# Tuning a nanobody against a Haliea plasmid stabilization protein

The starting design is a 122-residue nanobody, modelled with its three CDR loops and part of its framework against a plasmid stabilization protein from Haliea.

Target: MLFGRQKPNQGCLPIEAAENPPFPSLTSLRHPEVEIKLLKLAQLEFEEAVTYYESEQIGLGGRFRSEVLRSISRIQQFPIAYQQFSPGTRRCLIAKFPYGIIYHYSPEQDEIVIVAIAHLHRRPDYWVSRES

Starting binder: DVQLVESGGGSVQAGGSLRLSCAASGRTSSISSMAWFRQAPGKEREFVVAIRGGDGSTSYADSVKGRFTISVDNAKDTVYLQMNSLKPEDTAVYYCAAGGRSYSTGPRTTYWGLGTQVTVSS

Modelled complex:
């Protein structure tokens, strides 16, 4: 069974049970969401991009914001799914916009630090000094 | 300790449909979410869709919303991706991914299948 359901192989179980949700949550297996921290400069880059896109077209800044937030949620679910980028970081490309989320995942602390929200034409390591 | 095997890829004309399958085996009880990612030649891997364990909530990339549907057959430990109204830009290798932990307080990990090719011709 996917998602941690207990297997009922200790005997024949009735089939009459209503369908269980396909992926029931077992309370003993639930874990807190991965903690997200944004570096101050990454937050400023995000706000600057939102402001820029809104000035280009009403509502476009809101769409950019929504794509960034959805991308962050996907990183929380799959923190090591995105390719490594600069040393110690991974990059998640933002749909429809020429931006990427540069982040570090610490398995020991179960923590994600967003280091940059970077335009793809920026130098690919301009954020390295932010981690010092 | 988790193995994922994709199938169902192939070639199809634009506007057509394909259904991908991802069969999970091994420690499937350790999986907390399932997803499809795809990678076109010369591009980085991109998110397509995910389904979260527990509440079954789904999240789709905007480029596939309304055309792709994720579903689960819990009895077979299999996740499906129904792809309708296919476009040439959907051409990619599609990877099944599973998110979970090695043990209850252990690090998060991602298990990957080997991928299945989808080619959509105009």
């Amino acid at each position: 069974m996917l998602f941690g359901r207990q297997k009922p192989n200790q005997g024949c179980l009735p089939i009459e049970a209503a369908e269980n949700p396909p992926f029931p949550s077992l309370t003993s297996l639930r874990h807190p969401e991965v903690e997200i921290k944004l570096l101050k400069l990454a937050q400023l880059e995000f706000e600057e991009a939102v402001t820029y896109y809104e000035s280009e077209q009403i509502g476009l800044g809101g769409r950019f914001r929504s794509e960034v937030l959805r991308s962050i949620s996907r990183i929380q679910q799959f923190p090591i799914a995105y390719q490594q980028f600069s040393p110690g970081t991974r990059r998640c490309l933002i749909a429809k916009f020429p931006y990427g989320i540069i982040y570090h995942y610490s398995p020991e602390q179960d923590e994600i630090v967003i280091v940059a929200i970077a335009h793809l034409h920026r130098r690919p390591d301009y954020w390295v000094s932010r981690e010092s | 300790d988790v193995q994922l095997v994709e199938s169902g890829g192939g070639s199809v004309q634009a506007g057509g449909s394909l259904r991908l399958s991802c069969a999970a085996s091994g420690r499937t009880s350790s999986i907390s979410s399932m997803a499809w990612f795809r990678q076109a030649p010369g591009k980085e891997r991109e998110f397509v869709v995910a389904i979260r364990g527990g509440d079954g909530s789904t999240s789709y990339a905007d480029s596939v919303k309304g055309r792709f549907t994720i579903s689960v057959d819990n009895a077979k430990d299999t996740v499906y991706l129904q792809m309708n109204s296919l476009k040439p830009e959907d051409t990619a290798v599609y990877y099944c991914a599973a998110g979970g932990r090695s043990y209850s307080t252990g690090p998060r990990t991602t298990y990957w299948g080997l991928g299945t090719q989808v080619t959509v011709s105009s």

Numbering is sequential along each chain, not an antibody scheme. CDR1 lies against target F3 and F78, CDR2 reaches target E33 and Q77, and CDR3 meets target H31, P79 and D110. The framework covers target A81 and Y82 and the helix bearing R70 and R74.

Every structure and outcome here is computed, not measured. Each round mutates the parent, the best binder so far.

## Round 1: S32->Q

Binder S32, in CDR1, only grazes target F3. After S32->Q, the binder is predicted to hold the target about as tightly as the parent does. The glutamine rests against target H31 and the pose shifts, with no evident net gain. The parent stays.

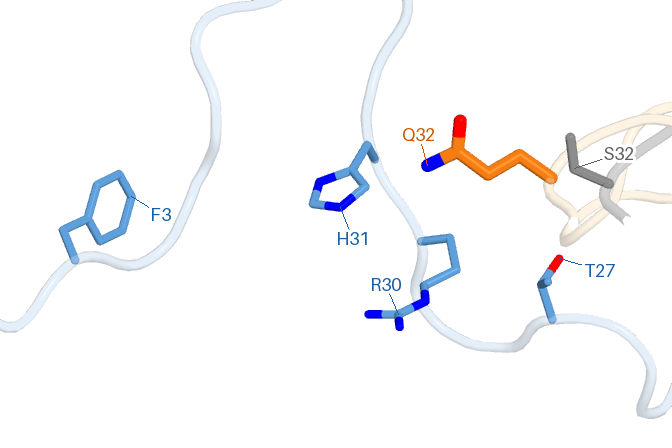
S32->Q near target F3, T27, R30 and H31, with the old side chain gray, the new one orange and target residues blue. Throughout, dashed lines are the polar contacts of just the one model drawn; the description keeps to bonds found in a majority of the models.

## Round 2: S33->Y and G53->L

Binder S33, in CDR1, lightly touches target F3, Q77 and F78, while G53, in CDR2, brushes target F3. The double variant is predicted to bind far worse and is dropped. It has no reliable pose. Added bulk may crowd the interface, but this round cannot separate the two mutations.

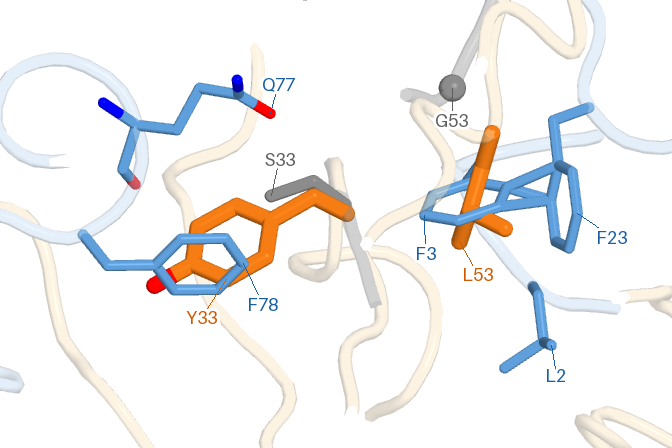
S33->Y and G53->L overlaid on the parent's pose, with target L2, F3, F23, Q77 and F78.

## Round 3: T110->V

Binder T110, in CDR3, leans on target I80. Once T110->V is introduced, modelled binding is neither tighter nor weaker. Valine has a similar shape and keeps the contact, suggesting that the hydroxyl matters little. The parent keeps threonine.

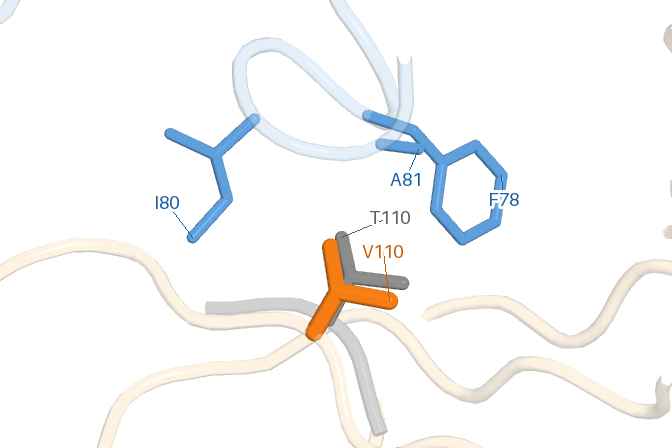
T110->V beside target F78, I80 and A81.

## Round 4: S33->Y

Binder S33, at the edge of target F3, Q77 and F78, now changes alone. After S33->Y, the predicted hold is far looser than the parent's, and no convincing pose emerges. Tyrosine is thus enough to do the damage, probably because its ring lacks room. Serine stays.

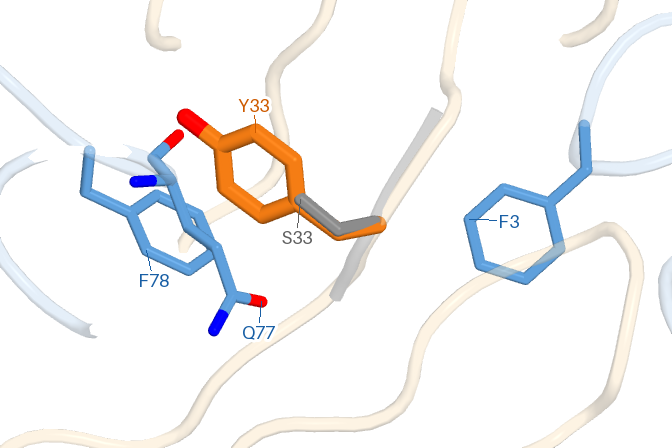
S33->Y overlaid on the parent's pose, with target F3, Q77 and F78.

## Round 5: R108->F

Binder R108, in CDR3, forms a salt bridge with target D110, hydrogen-bonds to the backbone of target P32, and lies against target P79 and Y105. The R108->F variant is predicted to bind better and becomes the parent.

The ring contacts target E33, V34 and P79, and the residue's backbone hydrogen-bonds to target Y105. Elsewhere, binder S33 gains a hydrogen bond to target Q77, binder R101 takes over the bond to target P32, and binder P107 meets the target's own P107. This partly nonpolar patch seems to suit a ring, perhaps because binder R101 already pairs with target D110.

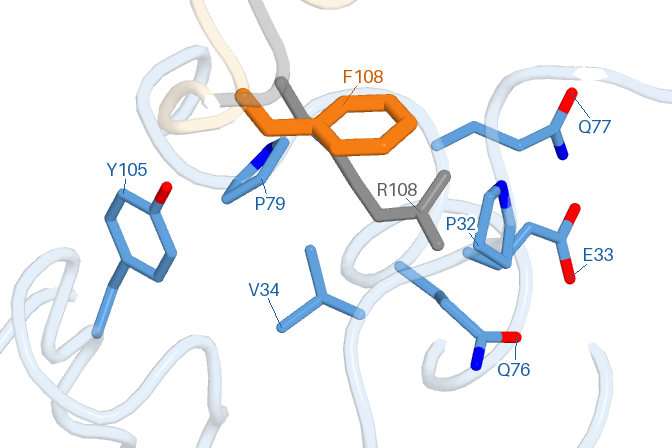
R108->F among target P32, E33, V34, P79 and Y105.

## Round 6: D55->Y

Binder D55, in CDR2, has no lasting contact with the target. Once D55->Y is introduced, the nanobody is expected to be a weaker binder, so aspartate stays. The variant cannot be placed with confidence, and the contacts do not explain the loss.

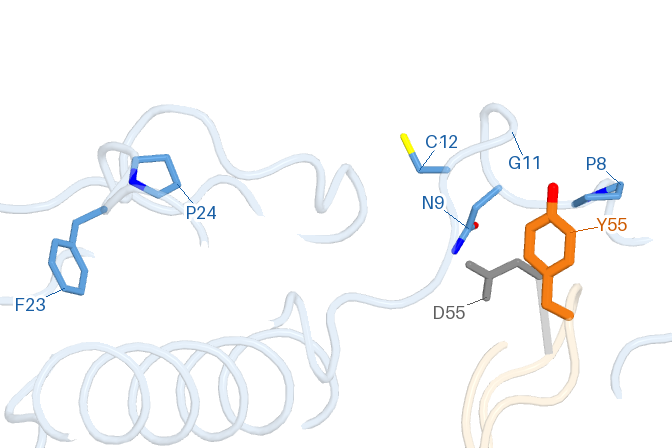
D55->Y with target P8, N9, C12, F23 and P24.

## Round 7: S32->A and S59->D

Binder S32 skims target F3, and binder S59, in CDR2, just reaches target R74. After both mutations, the binder is predicted to hold on far more tightly, and both are carried forward.

Binder D59 forms salt bridges with target R70 and R74, while A32 still only skims target F3. Binder F108 trades target E33 for Q77, and binder M34 loses target L2. Placing a negative charge beside two arginines is the likelier source of the gain, although neither mutation is tested alone.

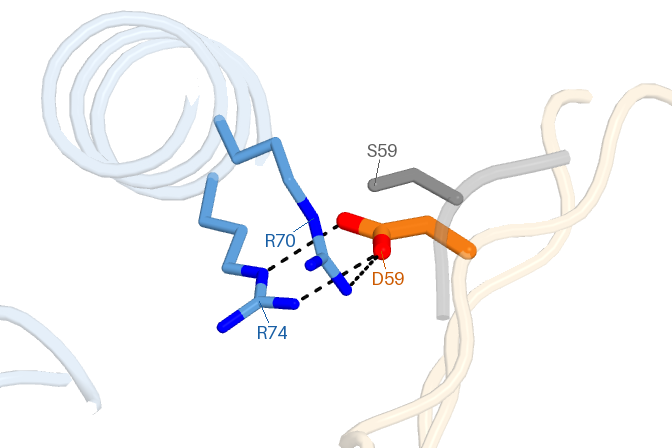
S59->D beside target R70 and R74.

## Round 8: S33->T

Binder S33 now hydrogen-bonds to target Q77 and sits against both it and target F78. The S33->T variant binds worse in the prediction and is discarded. Threonine keeps the F78 contact but loses the hydrogen bond. Binder A50 and R52 also lose their packing against target F78 and Q77, respectively. Even one extra methyl group appears to be too much here.

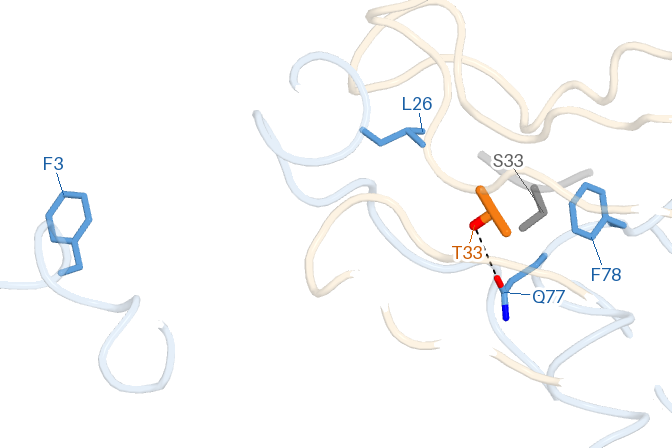
S33->T with target F3, L26, Q77 and F78.

## Round 9: A35->R

Binder A35, in CDR1, rests on target F78. With A35->R, the nanobody becomes a far weaker predicted binder, without a dependable pose. A long, charged side chain probably cannot fit where a methyl group meets an aromatic ring. Alanine stays.

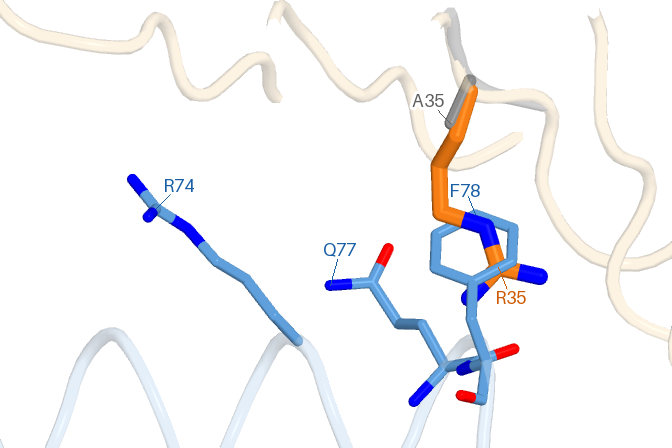
A35->R overlaid on the parent's pose, with target R74, Q77 and F78.

## Round 10: A97->L

Binder A97, at the base of CDR3, also touches target F78. After A97->L, the modelled grip is tighter, and this variant becomes the parent. Leucine reaches target A81 as well as F78, plausibly filling spare nonpolar space. The gain comes despite binder R45 now lying near the similarly charged target R90.

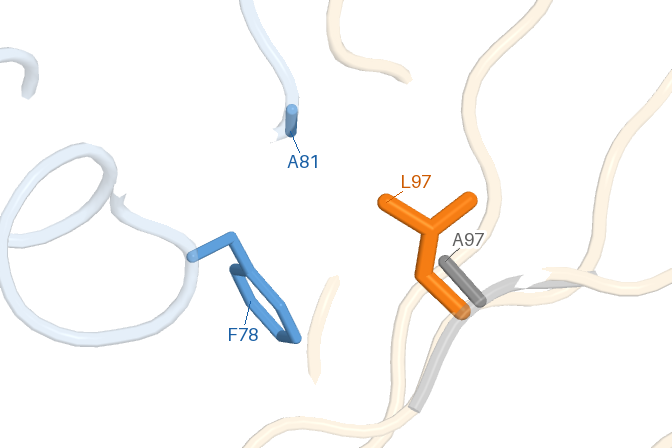
A97->L beside target F78 and A81.

## Round 11: D59->G and T110->I

Binder D59 pairs with target R70 and R74, and binder T110 contacts target I80. The double variant is predicted to bind far worse and is set aside.

Glycine loses both salt bridges and merely brushes target I15 and E16, while isoleucine spreads over target F78, P79 and I80. Binder Y60 gains a backbone hydrogen bond to target R74, but binder S33 loses its contacts with target Q77 and F78, and binder F108 its bond to target Y105. The lost charge is a likely cause, though isoleucine's bulk may contribute.

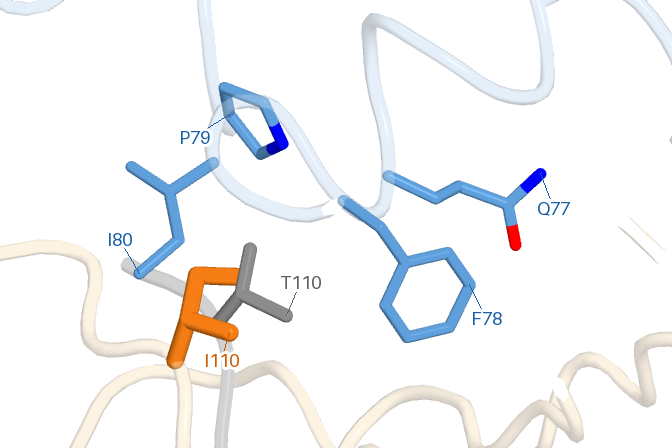
T110->I with target Q77, F78, P79 and I80.

## Round 12: T28->S

Binder T28, in CDR1, shares a backbone-to-backbone hydrogen bond with target F3. Once T28->S is introduced, predicted binding is essentially unchanged. Serine makes no persistent contact, so that bond may contribute little. The parent stays.

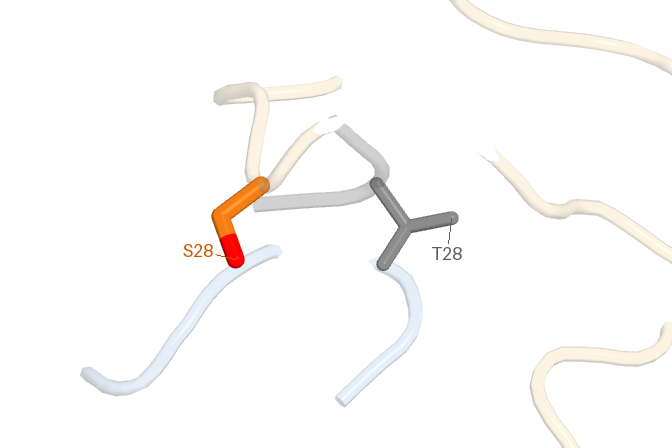
T28->S with the parent overlaid on the new pose and no target residue near enough to draw.

## Round 13: D59->S and P107->L

Binder D59, the partner of target R70 and R74, reverts to serine, and binder P107, in CDR3 against target P107, becomes leucine. After these mutations, the binder is expected to hold on more loosely, so neither is kept.

Leucine preserves the proline contact, but serine scarcely reaches target R74. Binder Y60 and D62 also lose their bonds to target R70. This again points to the aspartate, without clearing the leucine.

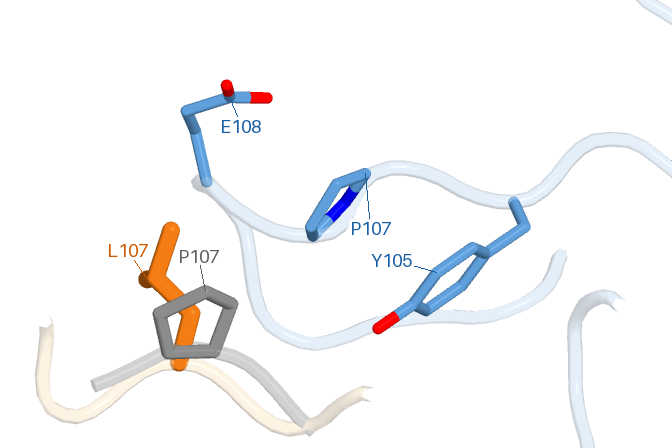
Binder P107->L near target Y105, P107 and E108.

## Round 14: D59->E and R101->I

Binder D59 bridges to target R70 and R74, while binder R101, in CDR3, pairs with target D110 and hydrogen-bonds to the backbone of target P32. The double variant is computed to bind far worse, and the parent stays.

Glutamate keeps both salt bridges, whereas isoleucine has no stable contact. Binder R45 also leaves the vicinity of target R90. Losing R101's polar interactions is the likelier cause, although glutamate's extra length could also cost something.

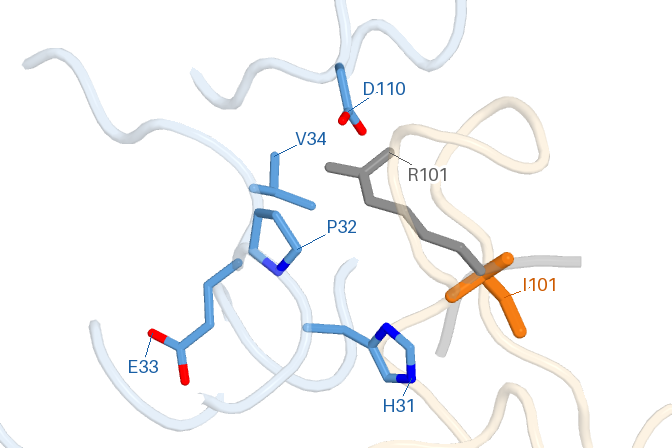
R101->I with target H31, P32, E33, V34 and D110.

## Round 15: R52->N

Binder R52, in CDR2, forms a salt bridge with target E33, hydrogen-bonds to target S73 and lies along target Q77. Once R52->N is introduced, the nanobody is predicted to be neither a tighter nor a weaker binder, and the parent is retained.

Asparagine only grazes target H31 and Q77, but the pose shifts. Binder G53 and T110 gain hydrogen bonds to the backbones of target T27 and I80, and binder V72 meets target L26. These contacts may offset the losses.

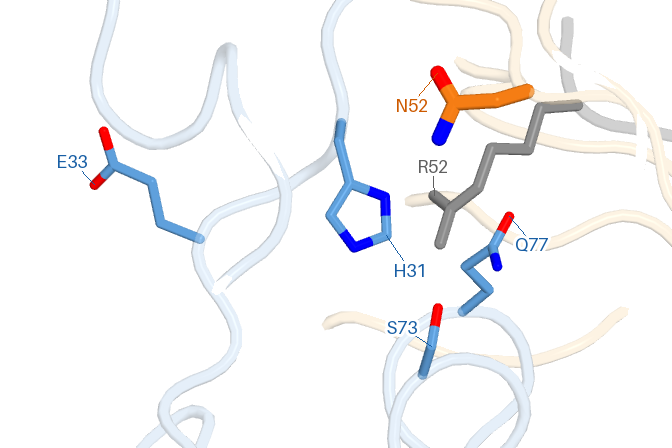
R52->N near target H31, E33, S73 and Q77.

## The final design: S32->A, S59->D, A97->L and R108->F

The best design is the parent from round 10. Its modelled interface is confident, and its predicted binding is far better than the starting design's.

Final binder: DVQLVESGGGSVQAGGSLRLSCAASGRTSSIASMAWFRQAPGKEREFVVAIRGGDGSTDYADSVKGRFTISVDNAKDTVYLQMNSLKPEDTAVYYCLAGGRSYSTGPFTTYWGLGTQVTVSS

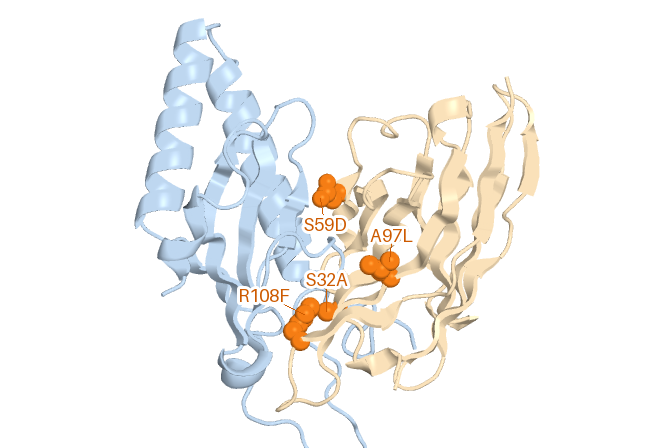
The final complex, with the target pale blue, the binder pale orange and side chains that differ from the start as orange spheres.

## What this target wants

The predictions favor closely fitted nonpolar contact around target F78 and A81, with leucine at binder position 97 and alanine at 35. They also favor serine at binder 33, hydrogen-bonded to target Q77, and phenylalanine at binder 108, against target V34 and P79.

Around this core, they appear to favor complementary charges: aspartate at binder 59 for target R70 and R74, and arginine at binder 101 for target D110. Both inferences rest on paired mutations.

Binder positions 28, 32, 52 and 110 tolerate the single mutations tried, without predicted gain. The predictions argue against enlarging binder S33, placing arginine at 35 or tyrosine at 55, and, less certainly, removing the charge at 59 or 101.